Mutating a nanobody against a FeoA-like protein

The target is a ferrous iron transporter FeoA-like domain-containing protein from Bacteroidota.

Target sequence: MSVADAKTIRLSELPTGTRAVIKEHEQTDFKLTLMEMGCIPGEPVWIEMIAPMGDPMAIQIAGYYLSIRKQDAESIWVEVTPNYPNP

Starting nanobody (VHH), numbered sequentially rather than by an antibody scheme: QVKLEESGGGSVQTGGSLRLTCAASGRTSSIYIMGWFRQAPGKEREFVSGIKLSLGLTGYADSVKGRFTISRDNAKNTVDLQMNSLKPEDTAIYYCAASLSPKFKPRPEAFDYWGQGTQVTVSS

A model of the two together, with the target as the first chain:
């Protein structure tokens, strides 16, 4: 049994394939643009692929595959989706 | 008014590459998003790739991820789609599209202007 601890990490720190939800954004010149592309609080997200040099990162968000830079991912806080009681 | 013209279509063997270009003219400053859709015979028009013009953020359908790359040249008002590792299921008419909305949605209904399309045929 585990109590759900909110593990909030930067999207850039999320292991590939691990599911999370968007929590909040740091204030940046590109925050609005990321939200316009579907990165809004509550939206499920995961990293599908990271290019060999660590940049860009391909994330699954809002029903499609978004390519973002590492600095974009560093500005987004996500909550890792814990494994809750089996269905 | 915005006008979109596609070029670069053609025929290629499986595993080959093609590069499509879309040139936008007219009131291009009102465009937030440009993208590519495709329509195969008997199928609905489907999202392929899109680019947010302000920061150059790019998006892809799952079916083309890792094989297609969208890029832009804001000085020339063009958007390219580099298509690598082509498969027969990529055969379709490819359409350039432009959206006047800043919010991206990977559906044809979210796009306001369309090109006439260019045929891409991938043979076995």
């Amino acid at each position: 049994m585990s109590v759900a601890d909110a593990k909030t990490i930067r999207l850039s720190e999320l292991p590939t394939g691990t599911r999370a939800v968007i929590k909040e954004h740091e204030q940046t010149d590109f925050k609005l643009t990321l939200m316009e592309m579907g990165c809004i609080p509550g939206e499920p997200v995961w990293i599908e692929m990271i290019a060999p040099m660590g940049d860009p990162m391909a994330i699954q968000i809002a029903g499609y595959y978004l390519s973002i830079r590492k600095q974009d991912a560093e500005s987004i806080w996500v909550e890792v989706t814990p494994n809750y009681p089996n269905p | 008014q915005v006008k979109l013209e596609e070029s670069g279509g053609g025929s290629v063997q499986t595993g080959g590459s093609l590069r499509l270009t879309c040139a936008a003219s007219g009131r291009t400053s009102s465009i937030y998003i440009m993208g590519w859709f495709r329509q195969a015979p008997g199928k609905e028009r489907e999202f392929v790739s899109g680019i947010k013009l302000s920061l150059g953020l790019t998006g892809y359908a799952d079916s083309v991820k890792g094989r297609f790359t969208i890029s832009r040249d804001n000085a020339k008002n063009t958007v390219d789609l580099q298509m690598n590792s082509l498969k027969p299921e990529d055969t379709a008419i490819y359409y350039c599209a432009a959206s006047l909305s800043p919010k991206f949605k990977p559906r044809p209904e979210a796009f306001d202007y369309w090109g006439q399309g260019t045929q891409v045929t991938v043979s076995s």

Every structure and every effect on binding described here is a computed prediction, not a measurement.

Problem: Does the L55T variant, changed in the nanobody's CDR2 loop, still hold onto the target as well as the starting design?

Solution: Yes, it is predicted to hold about as well. Leucine rests against F30 and T33 in a helical part of the target. The smaller threonine reaches only T33, while binder K65 gains contact with target E48. Touching F30 from here seems dispensable, but with no clear gain, the starting design remains the current lead.

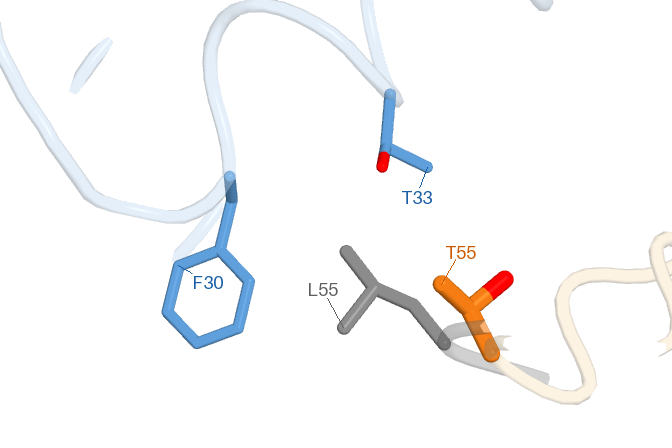
L55T beside target F30 and T33, with the old side chain gray, the new one orange and the target's residues blue. The close-ups each come from a single predicted structure, whose polar contacts are dashed; the text follows the consensus of the predictions, so the two can differ.

Problem: Is L57G+K103I, in CDR2 and CDR3 respectively, deleterious to binding of the target?

Solution: Yes, it is predicted to be highly deleterious. In the current lead, L57 lies against target T33 and K103 only grazes target E36. The variant cannot be placed reliably on the target. Glycine removes a nonpolar side chain and isoleucine removes a positive charge near an acid, so either could be responsible.

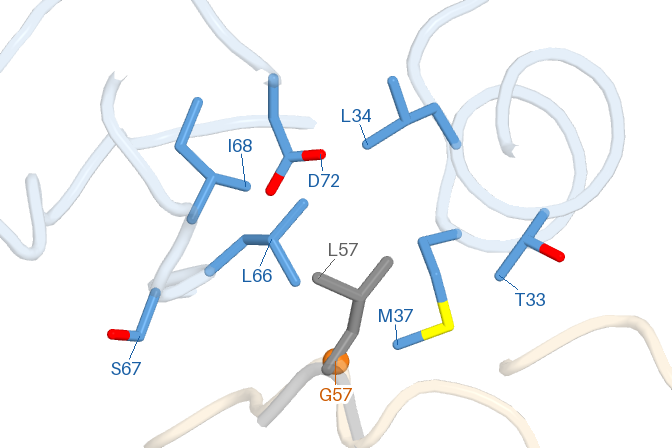
L57G overlaid on the earlier pose, near target T33, L34, M37 and D72.

Problem: Is the G59S+F104M variant a weaker or stronger partner for the target?

Solution: Much weaker, the prediction suggests, and no dependable pose emerges. G59 in CDR2 skims the target strand at Y64, Y65 and L66, where a side chain may have little room. F104 in CDR3 makes a backbone hydrogen bond with target E36 and sets its ring against M37 and Y64. Flexible methionine may replace that ring poorly, though the two effects cannot be separated.

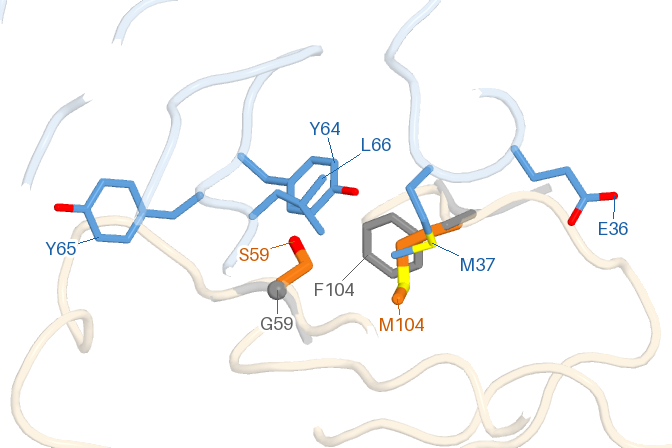
G59S+F104M overlaid on the earlier pose, with target E36, M37, Y64, Y65 and L66.

Problem: Would you expect K103G to loosen this binder's hold on the target?

Solution: Yes, the modelled hold loosens. Lysine and glycine both only brush target E36, so the contacts do not explain the loss. The lysine may attract the acid from a distance, or glycine may make CDR3 too flexible. K103 stays.

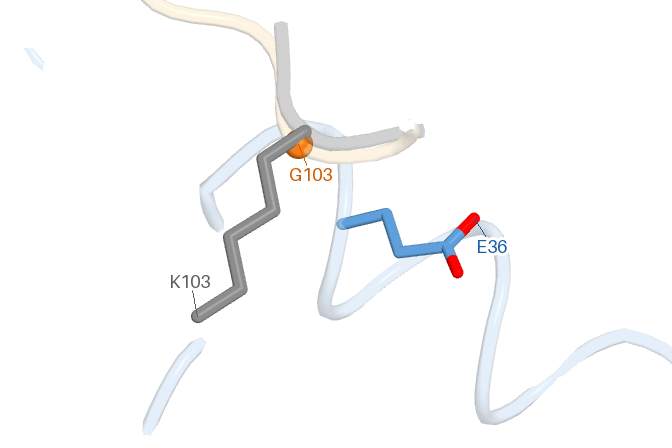
K103G next to target E36.

Problem: Does the F104W variant still hold onto the target as well as before?

Solution: No, it is predicted to hold far less well, with no trustworthy placement on the target. Tryptophan is aromatic too, but its double ring may be too large for the space phenylalanine fills against target M37 and Y64. A poor fit there could also disturb the backbone hydrogen bond to E36.

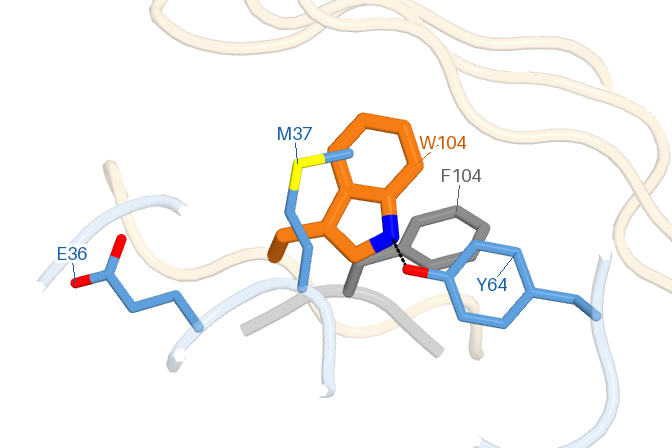
F104W among target E36, M37 and Y64.

Problem: Is K52I, in CDR2, deleterious to binding of the target?

Solution: Yes, severely so in the prediction, which no longer settles on a pose. K52 does two jobs, lying along target T33 and M37 and forming a salt bridge with E36. Isoleucine is shorter, branched and uncharged, so the likely cost is the loss of both reach and charge.

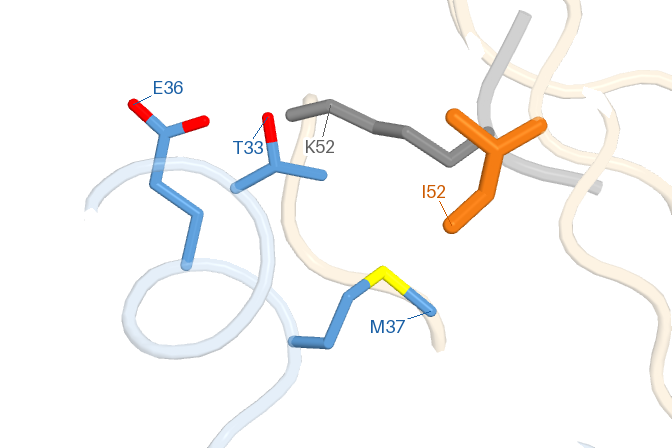
K52I facing target T33, E36 and M37.

Problem: Is the K52T+P102A variant a weaker or stronger partner for the target?

Solution: Far weaker, as modelled, and its position on the target is uncertain. Threonine is polar but cannot reproduce the salt bridge from K52 to target E36. P102 in CDR3 has only marginal contact with E36, although proline may stiffen the loop. Given K52I, losing the lysine is a plausible cause, but P102A could contribute.

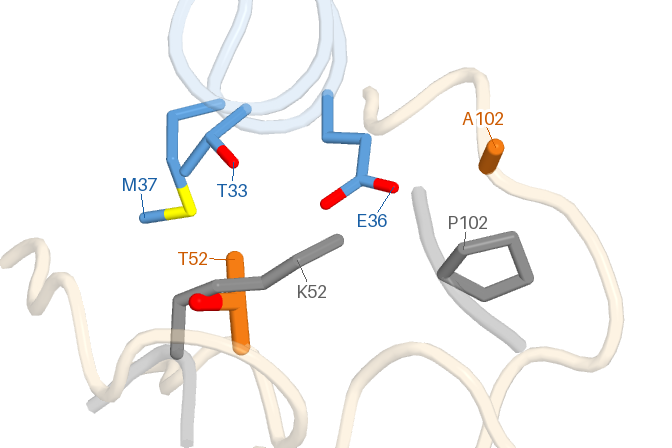
K52T+P102A with target T33, E36 and M37.

Problem: Would you expect P106K, in CDR3, to loosen this binder's hold on the target?

Solution: Yes, the predicted hold loosens greatly, and no convincing complex forms. P106 sits against target Y64, and proline rings often pair well with aromatic ones. Lysine probably gives up both that compact fit and proline's restraint on the backbone.

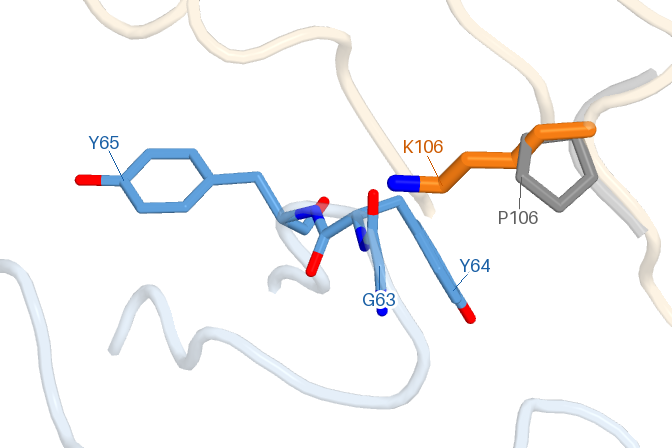
P106K overlaid on the earlier pose, beside target G63, Y64 and Y65.

Problem: Does the T58S variant, changed in CDR2, still hold onto the target as well as before?

Solution: Yes, and it is predicted to hold even better. Both residues form the same backbone hydrogen bond with S67 in the target's strand, so the contacts offer no explanation. Dropping threonine's methyl group may let the backbone settle more comfortably. This variant becomes the current lead.

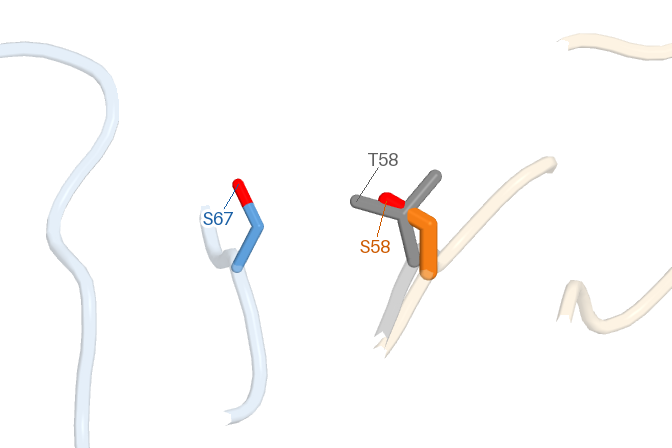
T58S alongside target S67.

Problem: Is P102A+K103T deleterious to binding of the target?

Solution: Yes, it is computed to be deleterious. Both CDR3 positions graze target E36 before and after, leaving no visible cause. As with K103G, a positive charge near that acid disappears, but losing the proline may matter too. Neither mutation is kept.

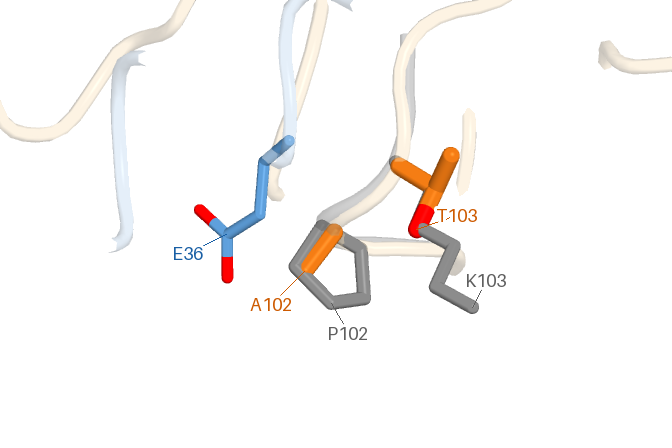
P102A+K103T near target E36.

Problem: Is the S58E+P102R variant a weaker or stronger partner for the target?

Solution: Stronger, it appears from the prediction. E58 keeps the backbone hydrogen bond to target S67. R102 presses against target E36, which proline only brushed. A long, positive side chain should suit that acidic neighbor, although no salt bridge is seen and neither mutation is tested alone. Both carry forward into the current lead.

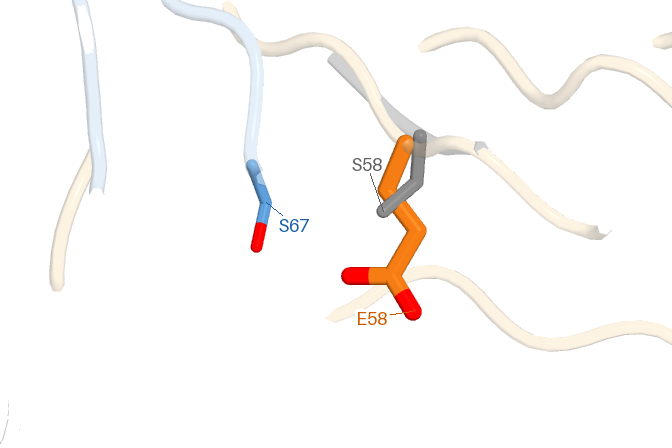
S58E alongside target S67.

Problem: Would you expect K52Q+R102P to loosen this binder's hold on the target?

Solution: Yes, it loosens in the model. Q52 still lies along target T33 and M37 but loses the salt bridge to E36. The restored P102 stays in contact with E36, as arginine was. Two positive charges thus leave the vicinity of one acid, which may explain the decline, though their shares are unknown. K52 and R102 stay.

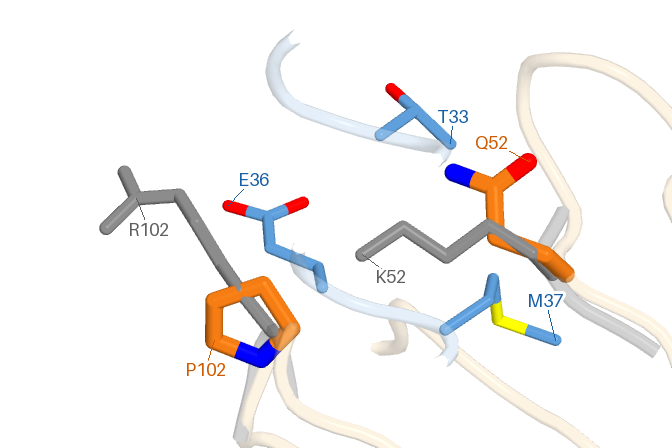
K52Q+R102P with target T33, E36 and M37.

Problem: Does the R102L+F104W variant still hold onto the target as well as before?

Solution: No, its predicted hold is much poorer, and it finds no reliable pose. Leucine removes the charge beside target E36, while tryptophan enlarges the ring that meets M37 and Y64. F104W alone was very damaging in the starting design, so it may be enough here, leaving the effect of R102L unknown.

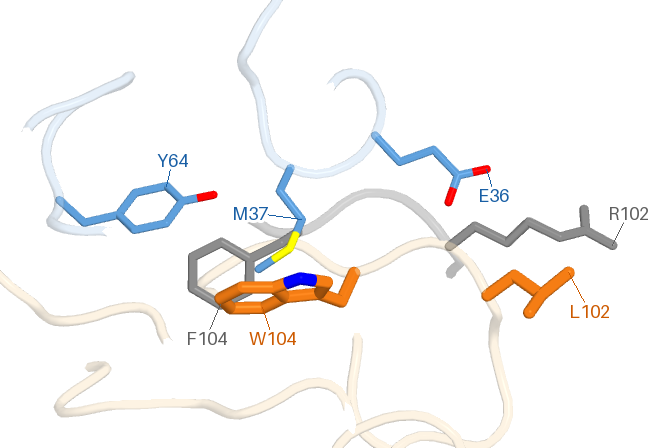
R102L+F104W among target E36, M37 and Y64.

Problem: Is K52I+F104S deleterious to binding of the target?

Solution: Yes, it is predicted to be very deleterious, and the model cannot place the binder with any certainty. Isoleucine cannot form the salt bridge with target E36, and serine is too small to cover M37 and Y64 as phenylalanine does. Since K52I was already costly alone, this says little about serine itself.

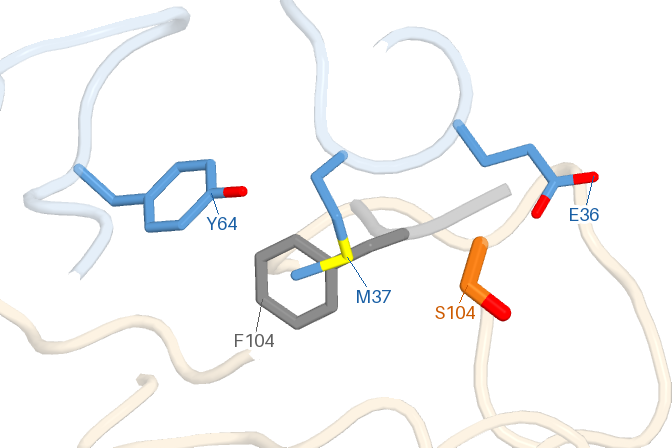
F104S overlaid on the earlier pose, with target E36, M37 and Y64.

Problem: Is the L57Y+E58W variant a weaker or stronger partner for the target?

Solution: Stronger, according to the prediction. In the current lead, L57 rests on target M37 alone. Y57 spreads across F30, T33, L34, M37 and D72, and hydrogen-bonds to R69 and D72. Tyrosine seems suited to this nonpolar patch with charged neighbors, offering a ring for one and a hydroxyl for the other. W58 keeps the backbone bond to target S67 and also lies against that residue.

In the binder's framework, F47 gains contact with target Y64, and Y60 settles against target Y65 as K65 leaves it. The gain belongs to the pair of mutations, and both enter the current lead.

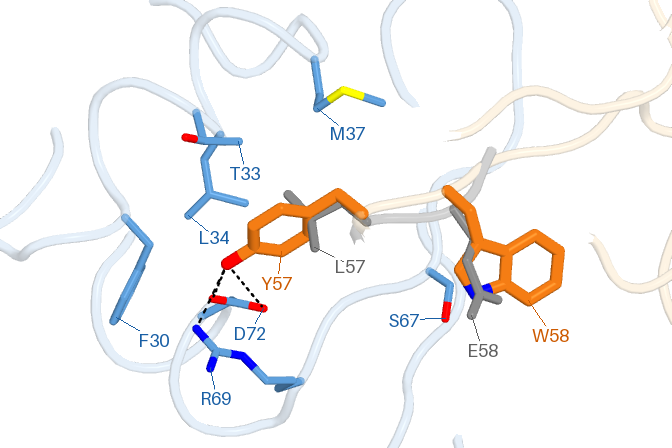
L57Y+E58W with target F30, T33, L34, M37, S67, R69 and D72.

Problem: Would you expect W58Y+G59F to loosen this binder's hold on the target?

Solution: Yes, the computed hold loosens sharply, with no credible pose. Tyrosine shrinks the ring beside target S67, and phenylalanine adds a large one where glycine skims Y64, Y65 and L66. Crowding at 59 could push apart the neighboring backbone hydrogen bonds. That would also fit the variant containing G59S, but neither tests this position alone.

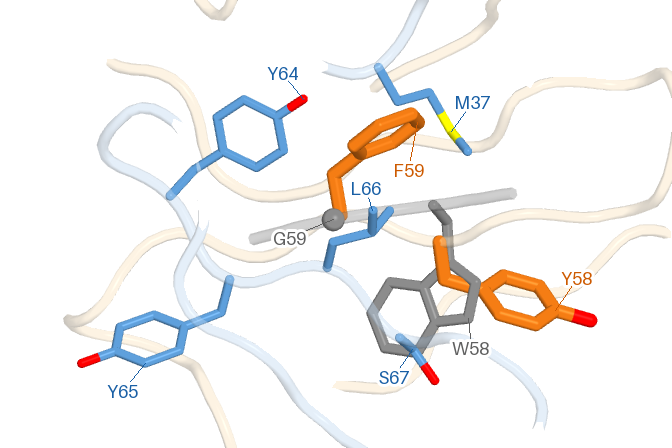
W58Y+G59F against target M37, Y64, Y65, L66 and S67.

Problem: Does the Y57L+F104M variant still hold onto the target as well as before?

Solution: No, it is predicted to hold far less well. L57 touches only target T33 and M37, giving up F30, L34 and the bonds to R69 and D72. M104 keeps the backbone bond to target E36 and the contacts with M37 and Y64. The visible losses are at 57, but methionine may still fit less snugly than phenylalanine.

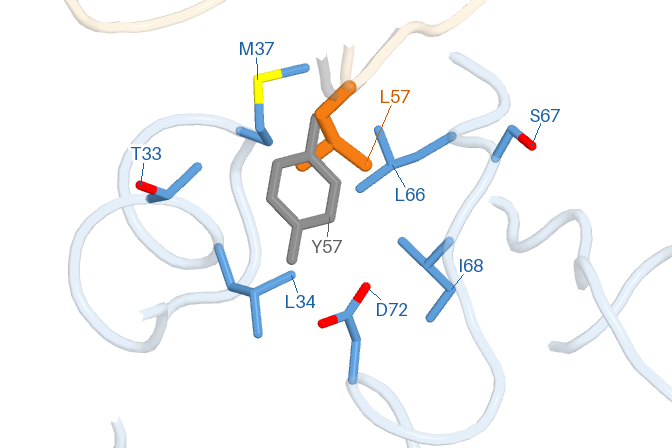
Y57L near target T33, L34, M37 and D72.

Problem: Is Y57W+W58Y deleterious to binding of the target?

Solution: Yes, strongly so in the prediction. W57 covers the same target residues as tyrosine but makes no hydrogen bonds to R69 or D72. Y58 keeps its contact and backbone bond with target S67 and even adds a hydrogen bond there. This suggests that aromatic bulk at 57 is not enough without the hydroxyl, although W58Y may share the blame.

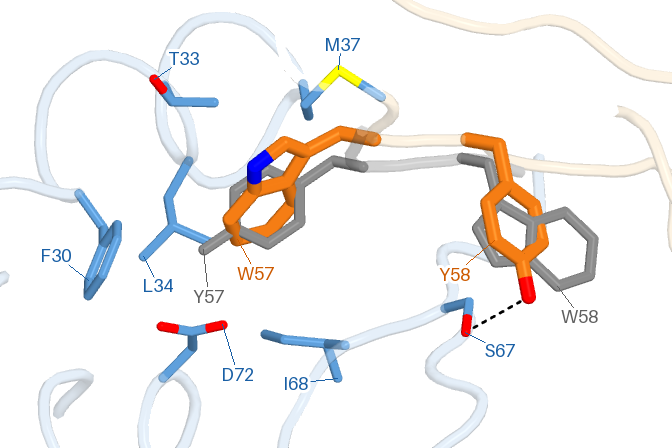
Y57W+W58Y with target F30, T33, L34, M37, S67 and D72.

The best design overall is the L57Y+E58W variant, which differs from the start by L57Y+T58W+P102R. It is predicted to bind far better than the starting nanobody, with a confidently modelled interface.

Final sequence: QVKLEESGGGSVQTGGSLRLTCAASGRTSSIYIMGWFRQAPGKEREFVSGIKLSLGYWGYADSVKGRFTISRDNAKNTVDLQMNSLKPEDTAIYYCAASLSRKFKPRPEAFDYWGQGTQVTVSS

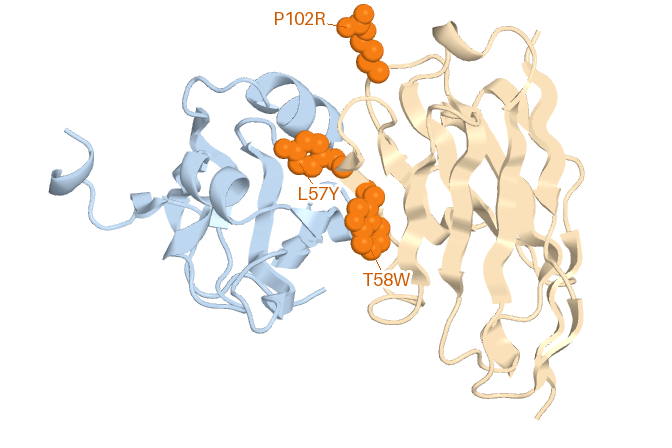
The whole final complex, with the target pale blue, the binder pale orange and side chains that differ from the start as orange spheres.

Against the target's helical face, the predictions favor a long, positive side chain at binder position 52 to pair with E36, with R102 and K103 nearby. They favor phenylalanine at 104, against target M37 and Y64, and proline at 106, against Y64. At 57 they favor tyrosine, which covers the patch from target F30 to M37 while bonding to R69 and D72. Position 55 accepts leucine or threonine.

Along the target's strand, the favored design makes backbone hydrogen bonds from binder position 58 to S67 and from Y60 to Y65. Position 58 appears fairly permissive, as serine, glutamate and tryptophan each feature in an improved variant, while 59 seems best left as glycine. The framework helps too, with F47 against target Y64, D62 hydrogen-bonded to target Y65 and K65 in a salt bridge with target E48.

The predictions most clearly disfavor isoleucine at 52, tryptophan at 104 and lysine at 106, and to a lesser degree glycine at 103. On the evidence of paired mutations only, they also argue against other uncharged residues at 52, smaller ones at 104, any side chain at 59 and losing the tyrosine at 57.